Designing a nanobody against an anti-sigma factor antagonist

The surface this nanobody covers is largely helical, mixing leucines with positively charged arginines and lysine, and bordered by serines. It belongs to an anti-sigma factor antagonist from Gammaproteobacteria. All structures and binding outcomes here are computed, not measured.

Target sequence: MSAKNGSGNRWWCSRGTGVGRDKMELTKRVLDNTVVVDIAGSLDTQTAGSAIDALQVHLDTSPDHLLINLSGLDFVSSSGLRVILRAAKRVRAYGGKMKVCGAQGMVKEVLEISGFDRLLELHDEEAQALAAF

Starting nanobody: EVQLVESGGGLVQAGGSLRLSCAASGFPSDDNLDYWYRQAPGKEREWVAAIVPDEFDNYADSVKGRFTISRDNSKNTVYLQMNSLKPEDTAVYYCNVVELLDRGGPPNYWGQGTQVTVSS

This is the structural model for those sequences.
Amino acid sequence: MSAKNGSGNRWWCSRGTGVGRDKMELTKRVLDNTVVVDIAGSLDTQTAGSAIDALQVHLDTSPDHLLINLSGLDFVSSSGLRVILRAAKRVRAYGGKMKVCGAQGMVKEVLEISGFDRLLELHDEEAQALAAF
Amino acid sequence: EVQLVESGGGLVQAGGSLRLSCAASGFPSDDNLDYWYRQAPGKEREWVAAIVPDEFDNYADSVKGRFTISRDNSKNTVYLQMNSLKPEDTAVYYCNVVELLDRGGPPNYWGQGTQVTVSS
Repeated sequence: MSAKNGSGNRWWCSRGTGVGRDKMELTKRVLDNTVVVDIAGSLDTQTAGSAIDALQVHLDTSPDHLLINLSGLDFVSSSGLRVILRAAKRVRAYGGKMKVCGAQGMVKEVLEISGFDRLLELHDEEAQALAAF
Repeated sequence: EVQLVESGGGLVQAGGSLRLSCAASGFPSDDNLDYWYRQAPGKEREWVAAIVPDEFDNYADSVKGRFTISRDNSKNTVYLQMNSLKPEDTAVYYCNVVELLDRGGPPNYWGQGTQVTVSS
């Protein structure tokens, strides 16, 4: 019989993470006019603050095009959704364009249930998102 | 407990205007995602408009330029101003709120709907 309670399991369930013990990794790439930010691992209450801080560095340069790539993201909570929305608000405020791509599995389902496809432009793959700028 | 109460529906002639309201109670913050959906008889529910607190809004192509979503945070009320109404806008309109909480997944709430009928 499993000794885990249901609450404990749902909090830390990870599937094929590329980001081990740090739980979240945010990295930047630059492709022509587009800043691409890759977020990997888990974006939740414990990592949201670090993600906001890391994103702020890239947003301070006011890139015309920002792409958030979620292909490495294994988990997102409401706190994580808030990070993405804060970035979108910031980009809209300086007149830029933001898109999101690459969400898979449970992350994709959370975005759909939350109605994110009604708020932001989502693409299945990075190449599609880049072409749409 | 979160409660959503829609109002403002009714019968209006084509070209007319209506303002729908969705009064919300029980929300702990203003970080909610507010949506309007509609469902015409025999059709699937479709998205109409979205607003994120403070200024981020978006619309379905079929209503863009005619409908405006807004929010009064002091009243916890979301509005849908509908201008230049057409018979094809006839539907039950639903308020939908997704609450962005820091614990667990985002709760999703629906009102019971308000009928809008646009006569030709």

Residues are numbered sequentially along each chain, without an antibody numbering scheme. At the start, the binder's CDR1 loop reaches target Arg82 and the stretch from Ser114 to Leu119. CDR2 lies against target Lys89, Arg92 and Leu119, and CDR3 runs past target Ser78 and Leu81. Each variant is made from the working design, the best so far, and compared with it.

Our model suggests that L101Y does not affect recognition of the target. Leu101, in CDR3, hydrogen bonds to target Ser78 through its backbone, whereas tyrosine only grazes Ser78 and Arg82. The ring finds little to hold, and the edit is dropped.

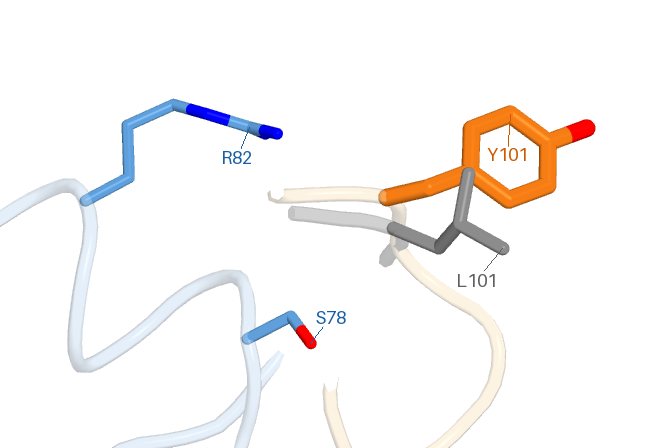
L101Y near target Ser78 and Arg82, with the old side chain gray, the new one orange and target residues blue. In every panel, a dashed line is a polar contact in that particular model; the discussion ignores those that don't recur across predictions.

With P53L+V98I, predicted binding holds steady. Pro53 in CDR2 has no stable contact, while leucine rests on target Arg82, Leu85 and Arg86. In CDR3, isoleucine meets target Ser114 just as valine does. Binder Glu55 gains a salt bridge to target Lys89, but binder Leu33 leaves target Leu119, so gains and losses may cancel. Neither edit is kept.

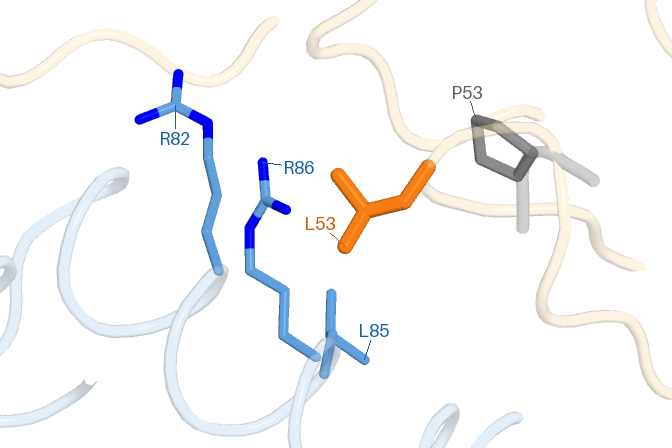
P53L beside target Arg82, Leu85 and Arg86.

Versus the working design, F56Q+L100Y is predicted to bind far worse. Phe56 in CDR2 sits against target Ala88, Arg92, Leu119 and Leu120, and Leu100 in CDR3 against Ser78 and Leu81. The variant cannot be placed reliably on the target. Glutamine may give up hydrophobic burial, or tyrosine may be too bulky; the pair is discarded without telling us which.

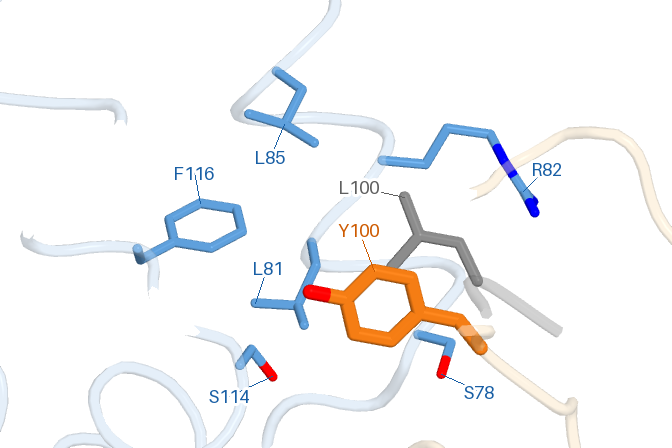
L100Y, with the variant laid onto the earlier pose, among target Ser78, Leu81, Arg82, Leu85, Ser114 and Phe116.

D54K+G104M has a neutral influence on modelled binding. Reversing the charge at CDR2 position 54 trades a salt bridge with target Lys89 for a backbone hydrogen bond to it. Methionine in CDR3 reaches target Phe75 and Met106, where glycine has no lasting contact. Either the effects offset each other or both are small, and the working design stands.

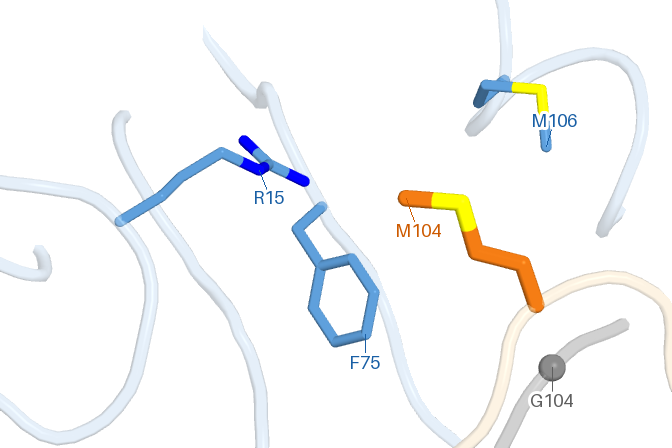
G104M near target Arg15, Phe75 and Met106, with the old binder laid onto the new pose.

Our model suggests that L100H+G104N hinders recognition of the target. Histidine still meets target Ser78 and Leu81 but lacks leucine's backbone hydrogen bond to Arg82, and asparagine, like glycine, finds no regular partner. The pose shifts, bringing binder Arg103 onto target Phe75. A polar ring may suit this spot poorly, though losing glycine's flexibility could also matter. Both edits are dropped.

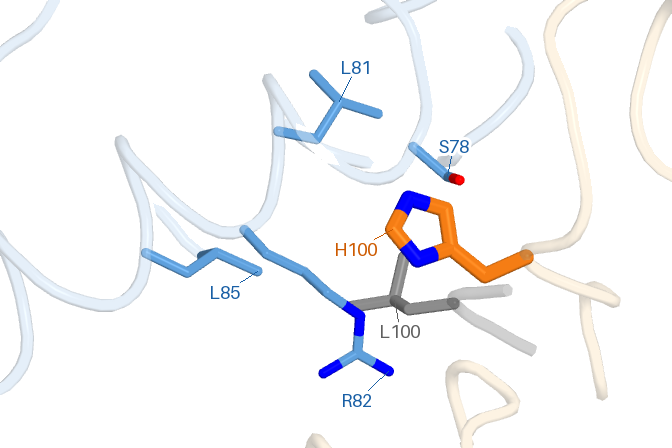
L100H among target Ser78, Leu81, Arg82 and Leu85.

With P53F, predicted binding improves. Where proline offers no steady contact, phenylalanine lies on target Leu85 and Arg86. Binder Ala50 also meets target Leu119, and binder Glu55 pairs with target Lys89. A broad, flat ring plausibly covers both a leucine and the hydrocarbon stem of an arginine well. This variant becomes the working design.

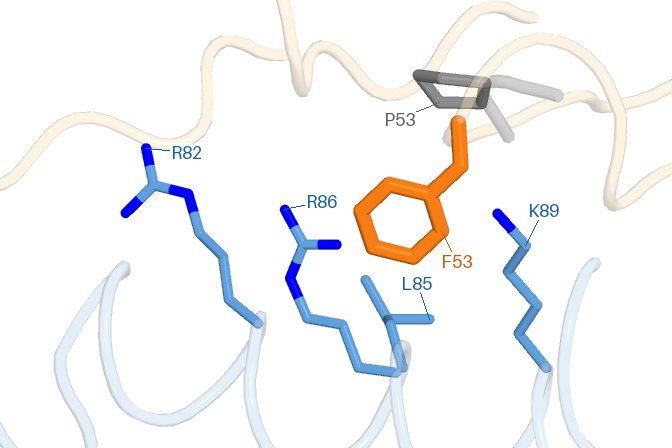
P53F beside target Arg82, Leu85, Arg86 and Lys89.

Versus the working design, N58F is expected to bind equally well. Asn58 in CDR2 hydrogen bonds to the backbone of target Arg118; phenylalanine instead contacts Leu85 and Leu119. The pose moves, so that binder Asp31 and Phe53 reach target Ser78, while binder Ala50 and Val52 leave Leu119 and Tyr35 comes off Arg118. This looks like an even exchange, and Asn58 stays.

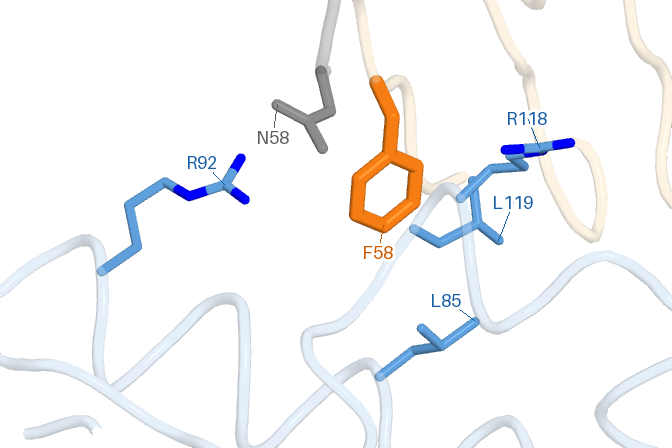
N58F among target Leu85, Arg92, Arg118 and Leu119.

D54E+D102E favors binding in the model. Position 54 now has no stable contact as either acid. In CDR3, Asp102 hydrogen bonds to target Thr45, Ser77 and Ser79 and to the backbone of Ser78 and Ser79. Glutamate bonds to all three serines and adds a salt bridge to Arg82. Its longer reach is a plausible explanation, but neither edit is tested alone. Both are carried forward.

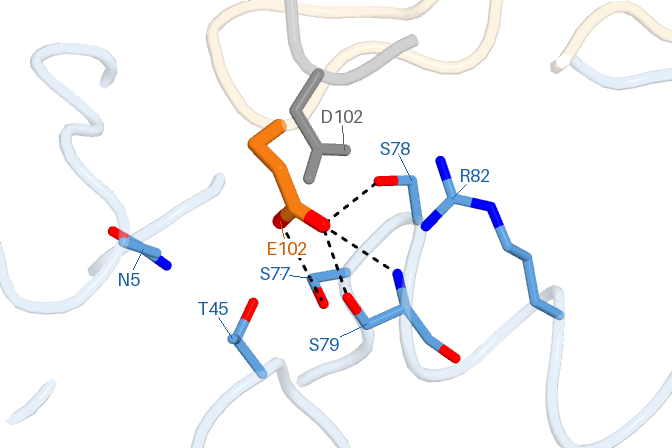
D102E near target Asn5, Thr45, Ser77, Ser78, Ser79 and Arg82.

Our model suggests that D31N+F53L weakens recognition of the target. Asp31 in CDR1 forms a salt bridge with target Arg82, which neutral asparagine merely brushes. Phe53 by now spans target Arg82, Leu85 and Arg86, while leucine retains only Leu85. Binder Val98 also leaves target Ser114. Lost charge and reduced coverage could each contribute, and neither edit is kept.

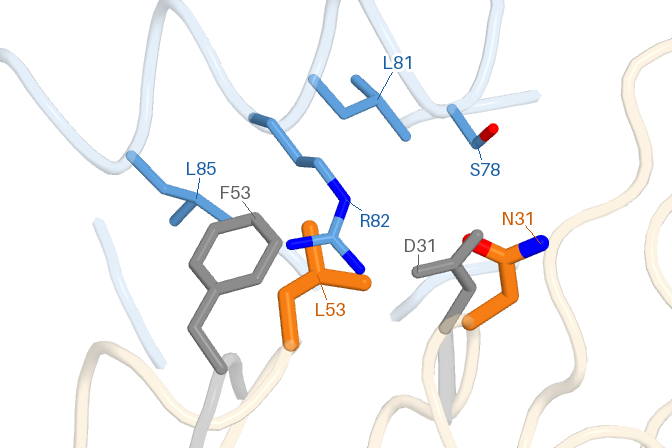
F53L and D31N near target Ser78, Leu81, Arg82 and Leu85, with the old binder laid onto the new pose.

With E102N+R103L, predicted binding deteriorates. Asparagine keeps none of Glu102's bonds to the target serines and Arg82, and position 103 has no steady partner before or after. The pose shifts: binder Leu33 meets target Phe116, and binder Phe53 leaves target Arg86. Losing the acid's polar network seems the likelier cause, though the edits are not separated. Both are dropped.

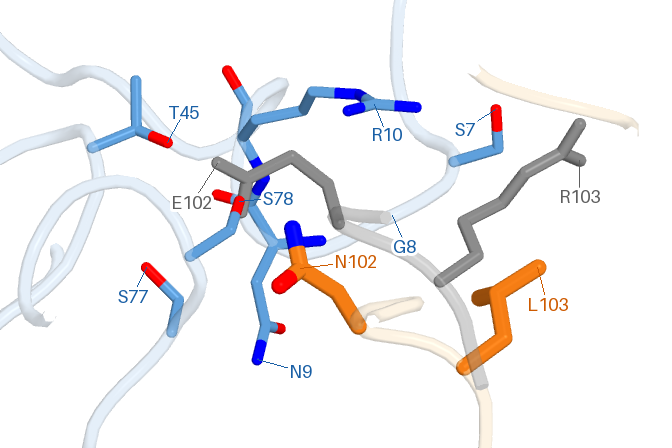
E102N and R103L near target Ser7, Gly8, Asn9, Arg10, Thr45, Ser77 and Ser78.

Versus the working design, F53V+G104I is predicted to bind worse. Valine only skims target Arg82, giving up the ring's hold on Leu85 and Arg86, and isoleucine at 104 gains no regular contact. Target Lys89 loses its salt bridge to binder Glu55 and takes a hydrogen bond from the backbone of binder Glu54. Valine is probably too short, although the glycine edit may share the blame. The working design is unchanged.

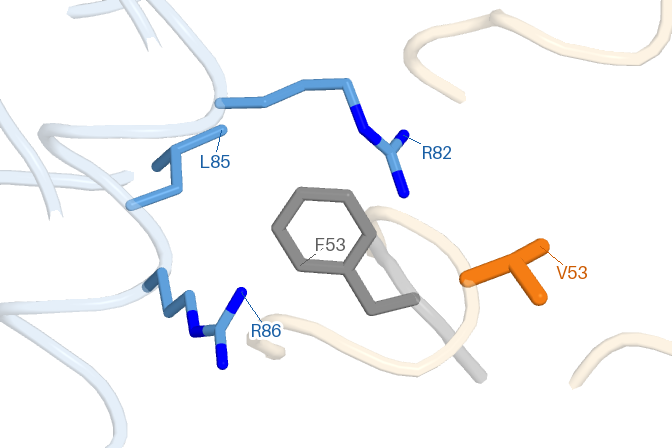
F53V beside target Arg82, Leu85 and Arg86.

L101F strongly disfavors modelled binding. Leu101 is now in only faint contact with target Ser78, and phenylalanine has no stable contact at all. Elsewhere, binder Ala50 leaves target Leu119, Phe53 moves from target Arg86 to Leu81, and Glu55 switches its salt bridge from target Lys89 to Arg86. The local contacts do not explain so large a drop, especially as tyrosine is tolerated in the starting design. Leu101 stays.

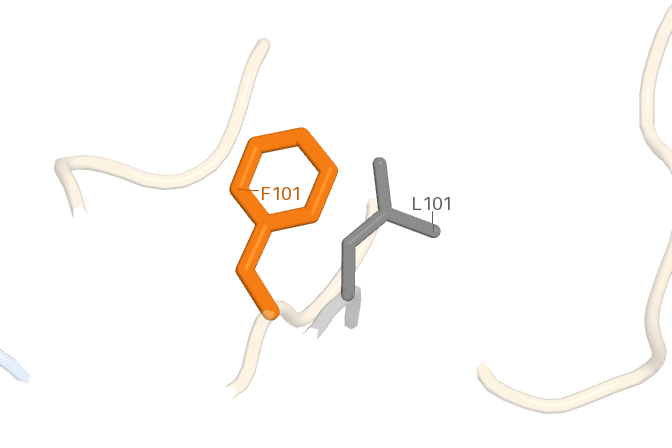
L101F, with the old binder laid onto the new pose and no target residue close enough to draw.

Our model suggests that Y35W greatly hinders recognition of the target. Tyr35 in CDR1 hydrogen bonds to the backbone of target Ser114 and Gly115 and rests on Gly115 and Arg118. Tryptophan keeps that packing and adds Leu119, but loses the hydrogen bonds. Binder Ala50, Phe53 and Val98 each lose a contact, while Glu55, Phe56 and Leu100 gain one. Extra bulk apparently cannot replace a well-placed hydroxyl, and tyrosine is retained.

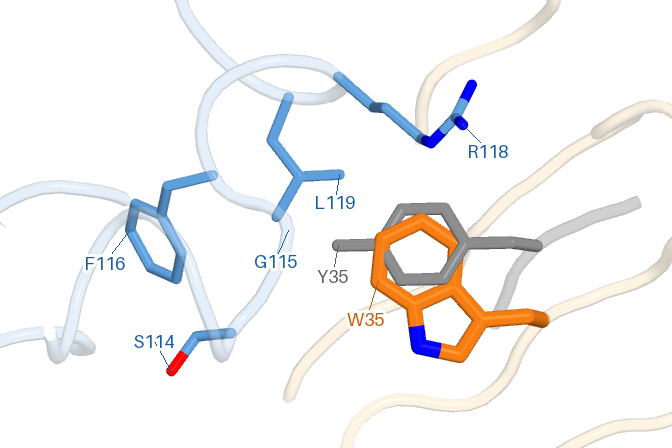
Y35W against target Ser114, Gly115, Phe116, Arg118 and Leu119.

With E55D+V98I, predicted binding improves. The shorter acid in CDR2 keeps the salt bridge to target Lys89, and isoleucine keeps the contact with Ser114. Binder Phe53 trades target Arg82 for Lys89, and binder Glu102 settles against target Ser78. A snugger fit is possible, but these contacts single out neither edit, and V98I also appears in an earlier neutral pair. Both join the working design.

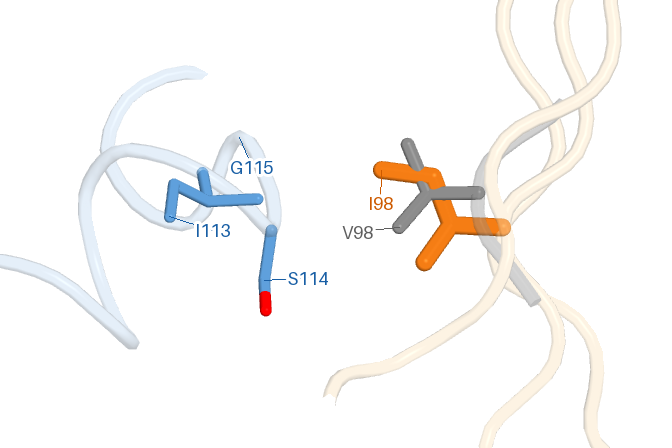
V98I beside target Ile113, Ser114 and Gly115.

Versus the working design, G105L is predicted to bind about as well. Glycine has no steady contact at this CDR3 position, and leucine just grazes target Val110. Binder Phe53 regains target Arg82, while Leu100 stops resting on it and Glu102 loosens from target Ser77 and Ser78. The small gains seem to balance the losses, and the edit is dropped.

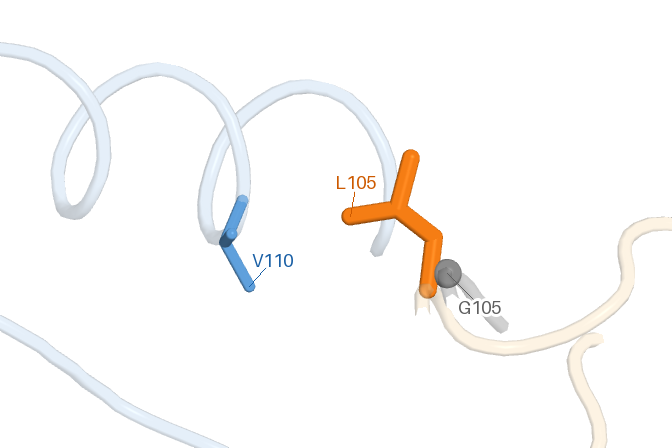
G105L near target Val110.

The best design overall carries P53F+D54E+E55D+V98I+D102E. It is predicted to bind far better than the start, with a confidently modelled interface.

Final nanobody: EVQLVESGGGLVQAGGSLRLSCAASGFPSDDNLDYWYRQAPGKEREWVAAIVFEDFDNYADSVKGRFTISRDNSKNTVYLQMNSLKPEDTAVYYCNVIELLERGGPPNYWGQGTQVTVSS

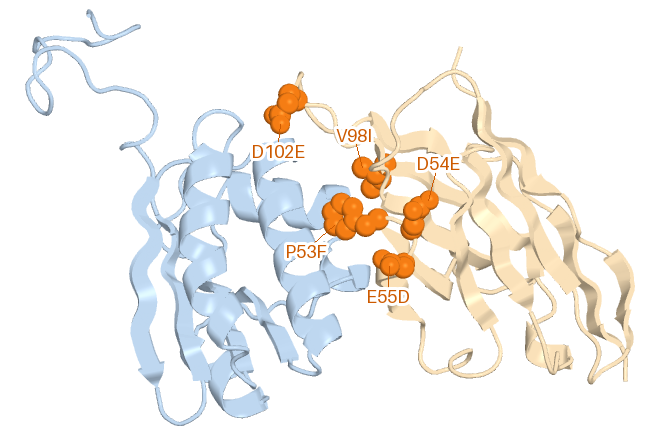
The final complex, with the target pale blue, the binder pale orange and the side chains that differ from the start as orange spheres.

The predictions favor a binder that covers this target's leucines with hydrophobic side chains and meets its positive charges with acids. Binder Phe53 lies across target Leu85, Arg86 and Lys89, and Phe56 reaches Ala88, Leu119 and Leu120. Binder Leu100 rests on target Ser78 and Arg82, and Ile98 on Ser114. Around them, binder Asp31 pairs with target Arg82 and Arg86, Asp55 with Lys89, and Asp57 with Arg92, while Glu102 hydrogen bonds to Thr45, Ser77 and Ser79. Binder Tyr35 supplies the hydroxyl that engages the target backbone at Ser114 and Gly115.

The clearest things to avoid, by these predictions, are tryptophan at binder position 35 and phenylalanine at 101. Paired edits also caution against shrinking Phe53, neutralizing the acids at 31 and 102, or placing polar side chains at 56 and 100. New contacts from positions 58, 104 and 105 bring no net predicted gain in the variants tried.